The starting design is a 69-residue helical minibinder that lays its second helix across the target, a GyrI-like domain-containing protein from Bacteroidota. The binding effects and structures described here come from computation rather than measurement.

Target sequence: MDIIEFKEDIPAFYVEAEGFPSGVKEAHDKLHSLLSGDEDRPYYGISHNTEDRGIVYRAAAREMFPGEAQSLGCKGFLVAKGSYLAETLHHWRKEEGIIALTFQKLLHHPSIDPNGYCLEIYHPTGYVQCMVKLDDELLKIKSRI

Starting binder: SERAELARRAEELSRRIRRYLREAKTREEKLEAWRLIFLLIGAGYGDREFVERAERELEEAIRRREAAQ

The predicted pose of the binder on its target:
């Protein structure tokens, strides 16, 4: 596992799942359908805690050109620049629950932002990056030792 | 059946973990709730290990909250 920094916000657009985890597959299916099964771009899973709805999940895709989200009738989202704790999984489809176990492990890091999100990046080449947003201020404090 | 039993336990865990999250006030409690959610996802695949881990960790989290009050 490594700390990765995004230097710029990454524009994306999404379909919000109707429930979590039960609505995740349907949200991704709808997103893929809107994109006519485009397999040449990164797809994302974004999940975060809420006080009143539990976990909210968004199936998202990288916006590849300006106006794409609007043309599809989708809401936009920026994957925030900054620090993420990341783990790469190459054979994730063969191991049920490996993504969930990976996030459970990553969420033990001392600099996790509890108000941040978990990010799954499904690359066109078939691997997934499991990433958790770090609190950049806490990360600076702990790194001064 | 084992699968049906594990599914019922996972549903009960889902309700209990959501309640724990709603009541979370501290940074550590929020992170515990988050970690429990991912164990719950694993339990949804019918894996006994995930169900049993989630049950144990939820009980420990509740005990830690009660001890701090």
């Amino acid at each position: 596992m490594d700390i990765i920094e995004f230097k710029e916000d990454i524009p994306a657009f999404y379909v919000e799942a109707e429930g979590f985890p039960s609505g995740v597959k349907e949200a991704h299916d709808k997103l893929h359908s809107l994109l006519s099964g485009d397999e040449d771009r990164p797809y994302y899973g974004i999940s975060h805690n809420t006080e009143d709805r539990g976990i909210v999940y968004r199936a998202a895709a990288r916006e590849m050109f300006p106006g794409e989200a609007q043309s599809l009738g989708c809401k936009g989202f920026l994957v925030a620049k900054g620090s993420y704790l990341a783990e790469t999984l190459h054979h994730w489809r063969k191991e049920e629950g490996i993504i969930a176990l990976t996030f459970q492990k990553l969420l033990h890091h001392p600099s996790i932002d509890p108000n941040g999100y978990c990010l799954e990046i499904y690359h066109p080449t078939g691997y997934v990056q499991c990433m958790v947003k770090l609190d950049d201020e806490l990360l600076k404090i702990k790194s001064r030792i | 059946s084992e699968r049906a039993e594990l599914a019922r336990r996972a549903e009960e865990l889902s309700r209990r973990i959501r309640r724990y999250l709603r009541e979370a006030k501290t940074r550590e409690e929020k992170l515990e709730a988050w970690r429990l959610i991912f164990l719950l996802i694993g339990a949804g695949y019918g894996d006994r290990e995930f169900v049993e881990r989630a049950e144990r960790e939820l009980e420990e989290a509740i005990r830690r909250r009660e001890a701090a009050q």

The binder's Trp34, Ile37, Phe38 and Ile41 rest on a largely hydrophobic surface that includes the target's Phe20, Ile55, Ala100, Phe103, Leu107 and Cys118. Near the start of that helix, the binder's Arg27, Lys30 and Leu31 meet the target loop carrying Ile112 and Pro114. Each round mutates the parent, meaning the best design so far.

The first round puts threonine in place of Phe38 and valine in place of Ile41. Phe38 lies against the target's Ala100, Phe103, Gln104, Leu107 and Cys118, and Ile41 against its Phe20, Pro21 and Ala100. Put simply, the pair is predicted to make the binder stick less tightly. Thr38 reaches only Phe103 and Val41 only Phe20, so the smaller side chains probably leave this surface underfilled.

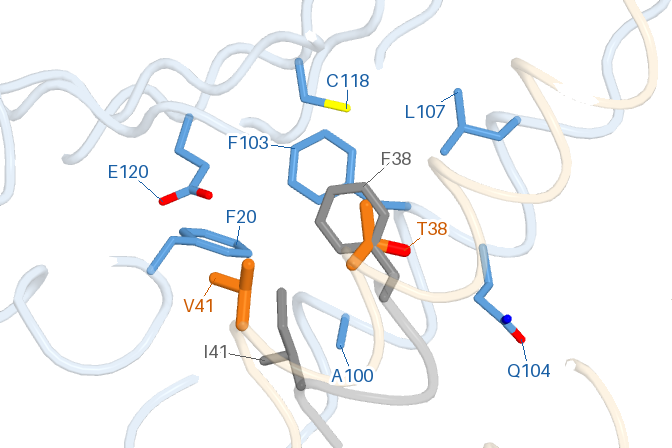
Threonine replaces Phe38 and valine replaces Ile41 near the target's Phe20, Ala100 and Phe103, with old side chains gray, new ones orange and target residues blue. In every panel, a dashed line is a polar contact in that particular model; the text goes by what most predictions agree on, which may be fewer bonds.

Next come methionine in place of Arg27 and tryptophan in place of Phe38. Arg27 hydrogen-bonds to the backbone of the target's Pro110 and Ile112 and leans on Pro114. When both are introduced, the modelled complex is about as tight as before, and the parent stays. Met27 keeps only Pro114, while Trp38 trades the target's Leu107 for Phe20. A larger ring seems to fit, though a gain and a loss could be cancelling.

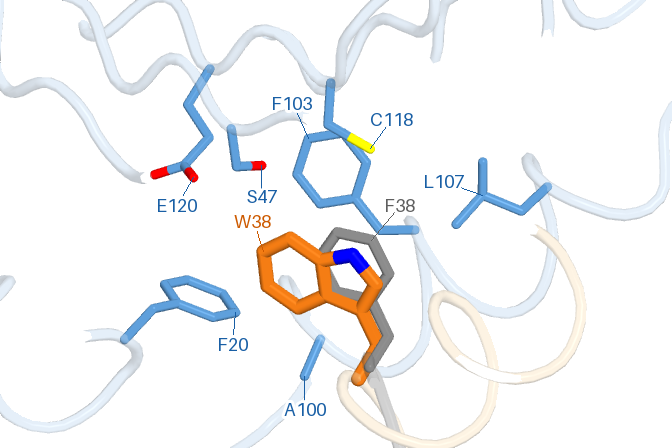
Tryptophan in place of Phe38, with the target's Phe20, Phe103 and Leu107.

Round three has leucine in place of Ser14 and glycine in place of Ala43, neither of which steadily touches the target. This variant performs better in the prediction and becomes the parent. The new residues make no steady contact either. Elsewhere, the binder's Arg18 gains a hydrogen bond to the target's Phe20 backbone and some packing is lost, so the contacts offer no clear explanation.

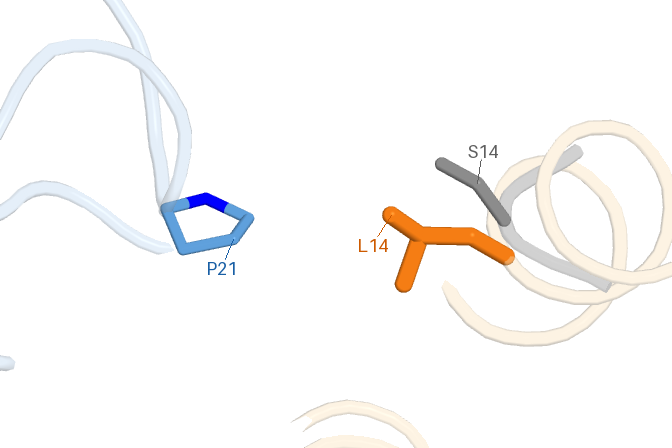
Leucine in place of Ser14, with the target's Pro21.

Now take serine in place of Arg35 and tryptophan in place of Ile41. Arg35 hydrogen-bonds to the target's Leu107 backbone and lies along Leu107 and His108. If we introduce these, we see much looser predicted binding. Ser35 bonds to the target's Gln104 instead, and Trp41 adds Val24 to the isoleucine's partners. Losing the arginine's reach may be costly, or the tryptophan may crowd the site.

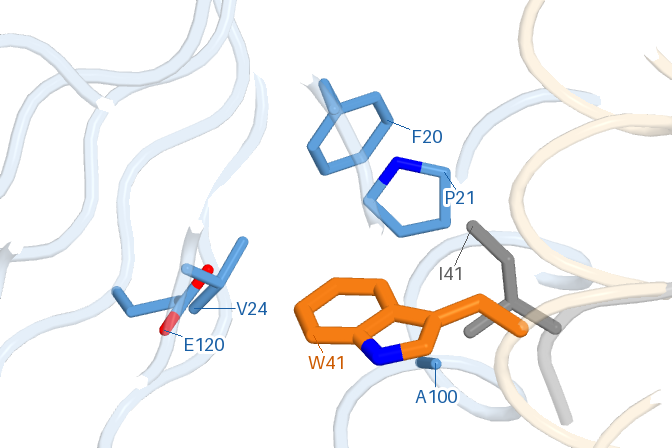
Tryptophan in place of Ile41, with the target's Phe20, Pro21, Val24 and Ala100.

Round five tries histidine in place of Leu31, which sits on the target's Ile112 and Pro114, and threonine in place of Tyr45, which grazes its Pro21. Together they are predicted to make the binder stick far less tightly. No reliable pose emerges. A polar ring may suit that nonpolar patch poorly, but the threonine could also contribute.

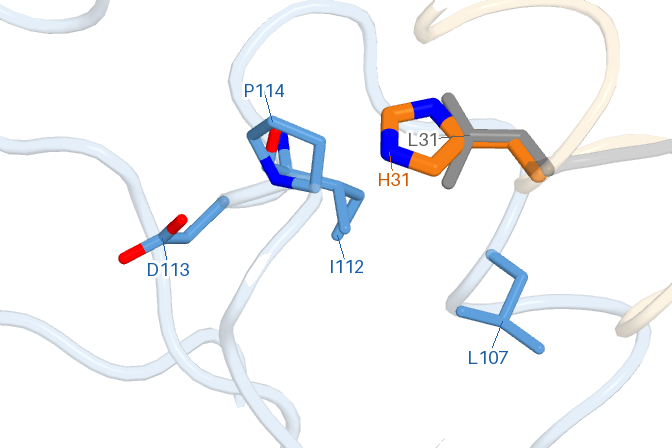
Histidine in place of Leu31, with the target's Leu107, Ile112 and Pro114.

Then we have tyrosine in place of Leu21, which touches the target's Asn49, and glutamate in place of Phe38, in the middle of the hydrophobic face. With these, the computed complex is much weaker. The binder sits differently, with Tyr21 on the target's Met64 and Phe65 and Glu38 just brushing its Arg62 and His123. The cost of burying a carboxylate at the original site is a plausible cause.

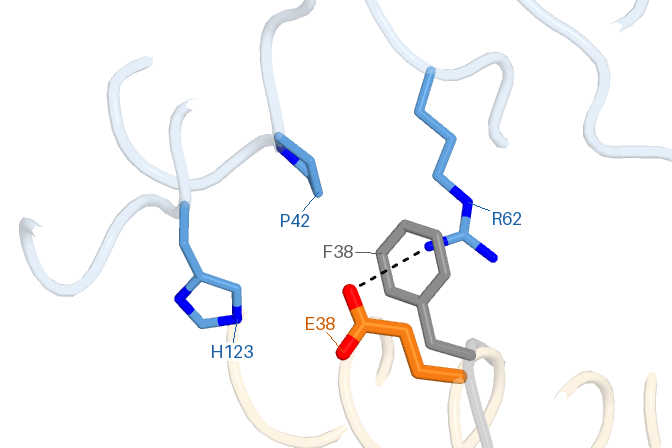
Glutamate in place of Phe38 near the target's Pro42, Arg62 and His123, with the parent overlaid on the variant's pose.

Round seven is leucine in place of Ile41, the residue covering the target's Phe20, Pro21 and Ala100. The variant is predicted to perform on par with the parent and is not kept. Leu41 gives up Ala100 but holds the other two, which suggests that a similarly sized aliphatic side chain will do.

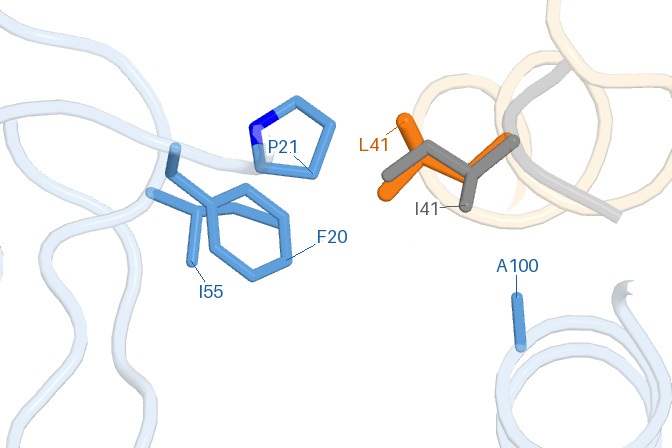
Leucine in place of Ile41, with the target's Phe20, Pro21, Ile55 and Ala100.

Round eight puts tyrosine alone in place of Leu21, beside the target's Asn49. Here we see tighter computed binding, and this becomes the parent. The ring spans the target's Asn49 and Thr50, and the extra coverage may be what helps, although the binder's Arg18 loses its hydrogen bond. This also points to the glutamate as the trouble in round six.

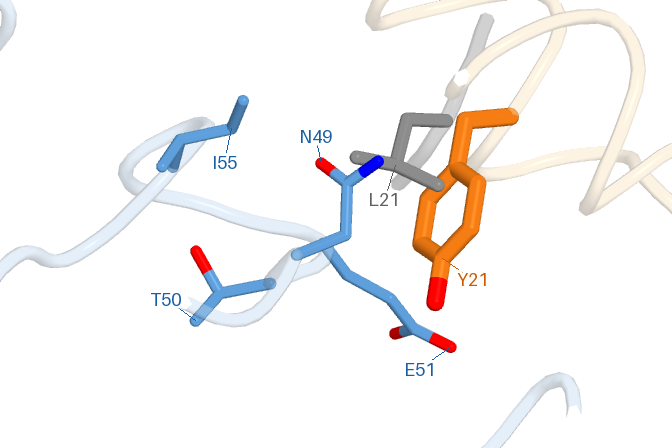
Tyrosine in place of Leu21, with the target's Asn49, Thr50 and Glu51.

Next is arginine in place of that Tyr21, lying on the target's Asn49 and Thr50, with phenylalanine in place of Tyr45, at the fringe of its Pro21. The pair is predicted to make the binder stick more tightly, and both are carried forward. Arg21 hydrogen-bonds to Asn49 as well as touching it, while Phe45 has no steady contact. Arginine plausibly suits this polar edge, but the credit cannot be divided.

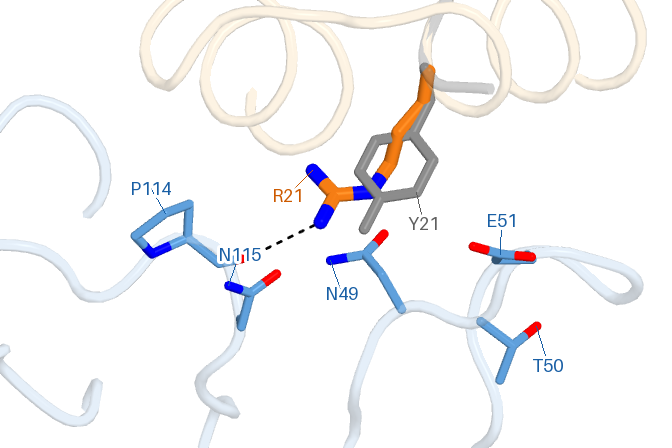
Arginine in place of Tyr21, with the target's Asn49, Thr50 and Glu51.

Round ten brings alanine in place of Leu13, which has no steady target contact, and phenylalanine in place of Arg27, which bonds to the backbone of the target's Pro110 and Ile112 and touches Pro114 and Leu138. With both introduced, the modelled complex is tighter, giving a new parent. Ala13 stays clear of the target, while Phe27 lies across its Ile112, Asp113 and Pro114, where a flat ring may pack well. The binder's Arg18 regains its hydrogen bond, and Arg21 adds one to the target's Thr50 backbone and touches Gly54.

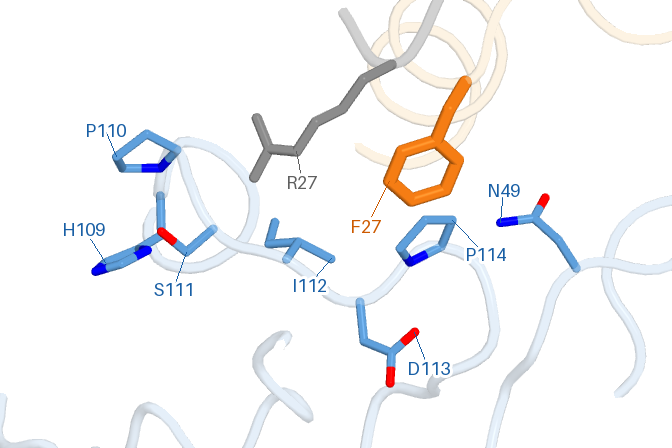
Phenylalanine in place of Arg27, with the target's Ile112, Asp113 and Pro114.

Isoleucine then goes in place of both Arg35, which holds the target's Leu107 and His108, and Phe50, which rests on its Leu101. This variant performs far worse than the parent in the prediction. It has no dependable pose. Isoleucine can supply neither the arginine's hydrogen bond nor the ring's breadth, and either loss might matter.

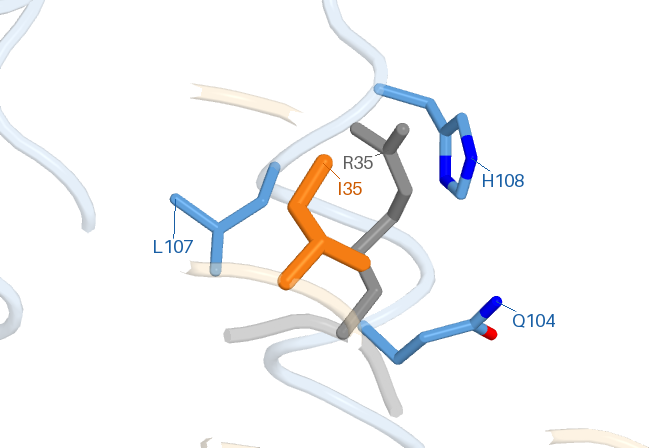
Isoleucine in place of Arg35, with the target's Gln104, Leu107 and His108.

Round twelve tests isoleucine in place of Arg21, which bonds to the target's Asn49 and Thr50 and touches Gly54. We see essentially steady predicted binding, and the arginine stays. Ile21 only skims the target's Asn49 and Ile55, while the binder's Trp34 picks up a hydrogen bond to Asn49. The arginine's bonds therefore look dispensable, perhaps because they are exposed to water or because Trp34 compensates.

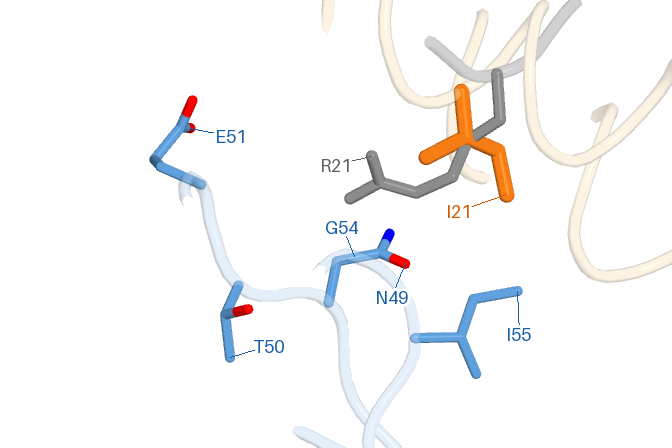
Isoleucine in place of Arg21, with the target's Asn49, Thr50 and Ile55.

Now comes isoleucine in place of Leu31, which sits on the target's Ile112, and lysine in place of Leu39, which lightly touches its Leu101 and Gln104. These are predicted to make the binder stick much less tightly. Ile31 hardly reaches the target's Leu107 and Ile112, and Lys39 lies against Gln104. Leucine's exact shape may matter at 31, though the added charge could also be responsible.

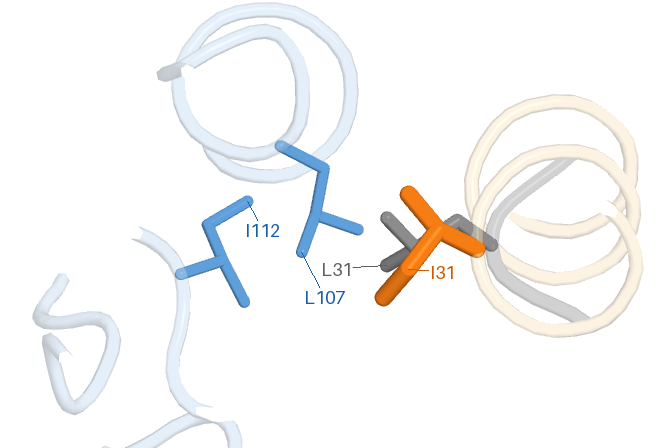
Isoleucine in place of Leu31, with the target's Leu107 and Ile112.

Round fourteen has arginine back in place of Phe27, on the target's Ile112 to Pro114 stretch, and glutamine in place of Arg53, which brushes its Gln104. When these go in, the computed complex is weaker. Arg27 recovers its backbone hydrogen bonds, Gln53 has no steady contact, and the binder's Arg18 again loses its bond. This fits a preference for the ring at 27, without isolating it.

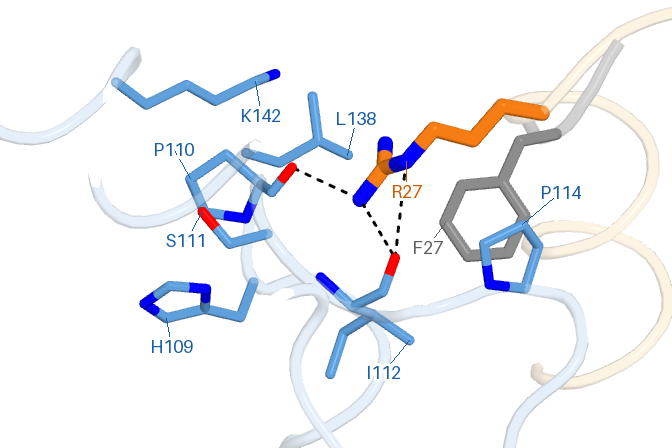
Arginine in place of Phe27 near the target's Pro110, Ile112 and Pro114, with the parent overlaid on the variant's pose.

Next are isoleucine in place of Phe27 and glutamine in place of Leu31, both of which touch the target's Ile112. The variant is predicted to perform far worse than the parent. Its placement is uncertain, possibly because a smaller side chain and a polar one together remove too much nonpolar cover from this loop.

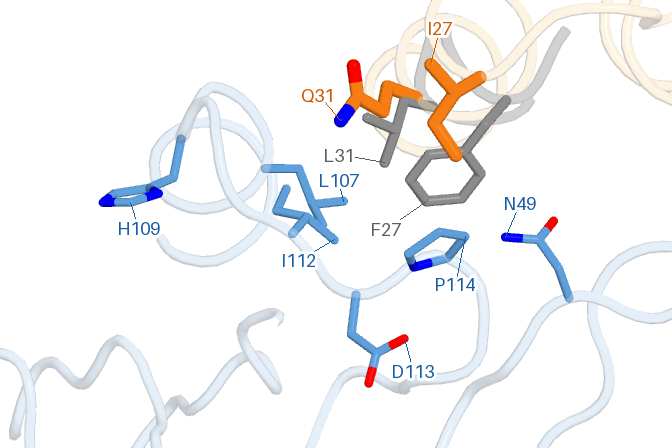
Isoleucine in place of Phe27 and glutamine in place of Leu31 near the target's Leu107, Ile112 and Pro114, with the variant overlaid on the parent's pose.

Round sixteen puts histidine in place of Phe27, over the target's Ile112 to Pro114, and tyrosine in place of Phe45, which in this parent rests on its Pro21. With these we see much looser modelled binding. His27 bonds to the Ile112 backbone but packs only against Pro114, and Tyr45 has no steady contact. Both rings are more polar than before, which may disfavor packing at either site.

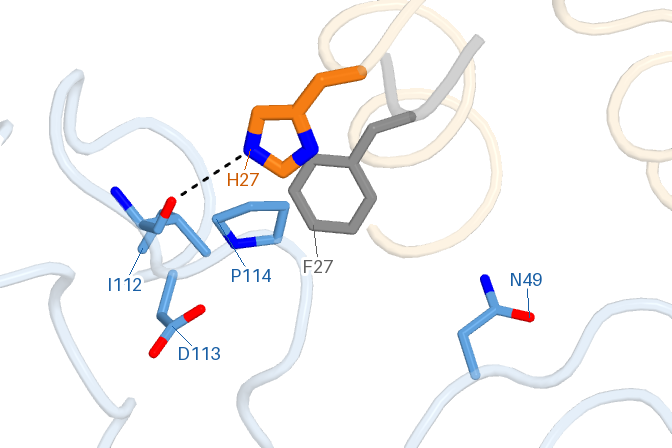
Histidine in place of Phe27, with the target's Ile112, Asp113 and Pro114.

The best design is the one from round ten, with a confidently modelled interface and far better predicted binding than the start. Its mutations are Ala13, Leu14, Arg21, Phe27, Gly43 and Phe45.

Final binder: SERAELARRAEEALRRIRRYRREAKTFEEKLEAWRLIFLLIGGGFGDREFVERAERELEEAIRRREAAQ

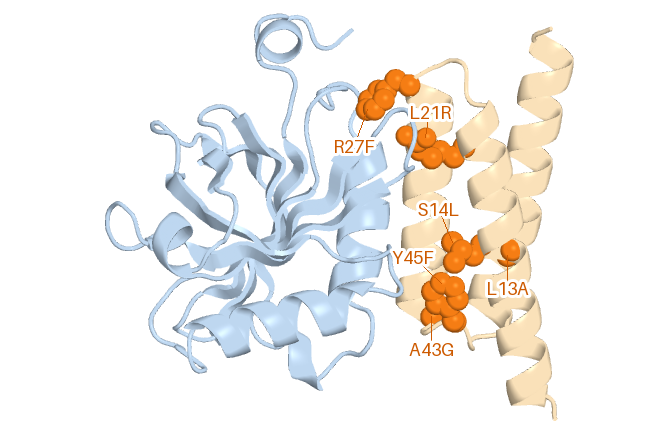
The whole final complex, with the target pale blue, the binder pale orange and side chains that differ from the start as orange spheres.

For this target, the predictions favor a hydrophobic core on the binder's second helix. That means a large aromatic at 38 against the target's Phe103 and Cys118, isoleucine or leucine at 41 over its Phe20 and Pro21, and the never-mutated Trp34 between its Ile55, Leu107 and Tyr117. Around that core they favor binder Phe27 and Leu31 on the target's Ile112 loop, Arg35 bonding to its Leu107 backbone, and Phe45 and Phe50 on its Pro21 and Leu101, although all of this rests on paired mutations. Binder position 21 is more forgiving, with tyrosine improving on leucine and isoleucine matching arginine. The changes to avoid appear to be a small or charged residue at 38, replacing Leu31 or Arg35, and trading the ring at 27 for backbone hydrogen bonds.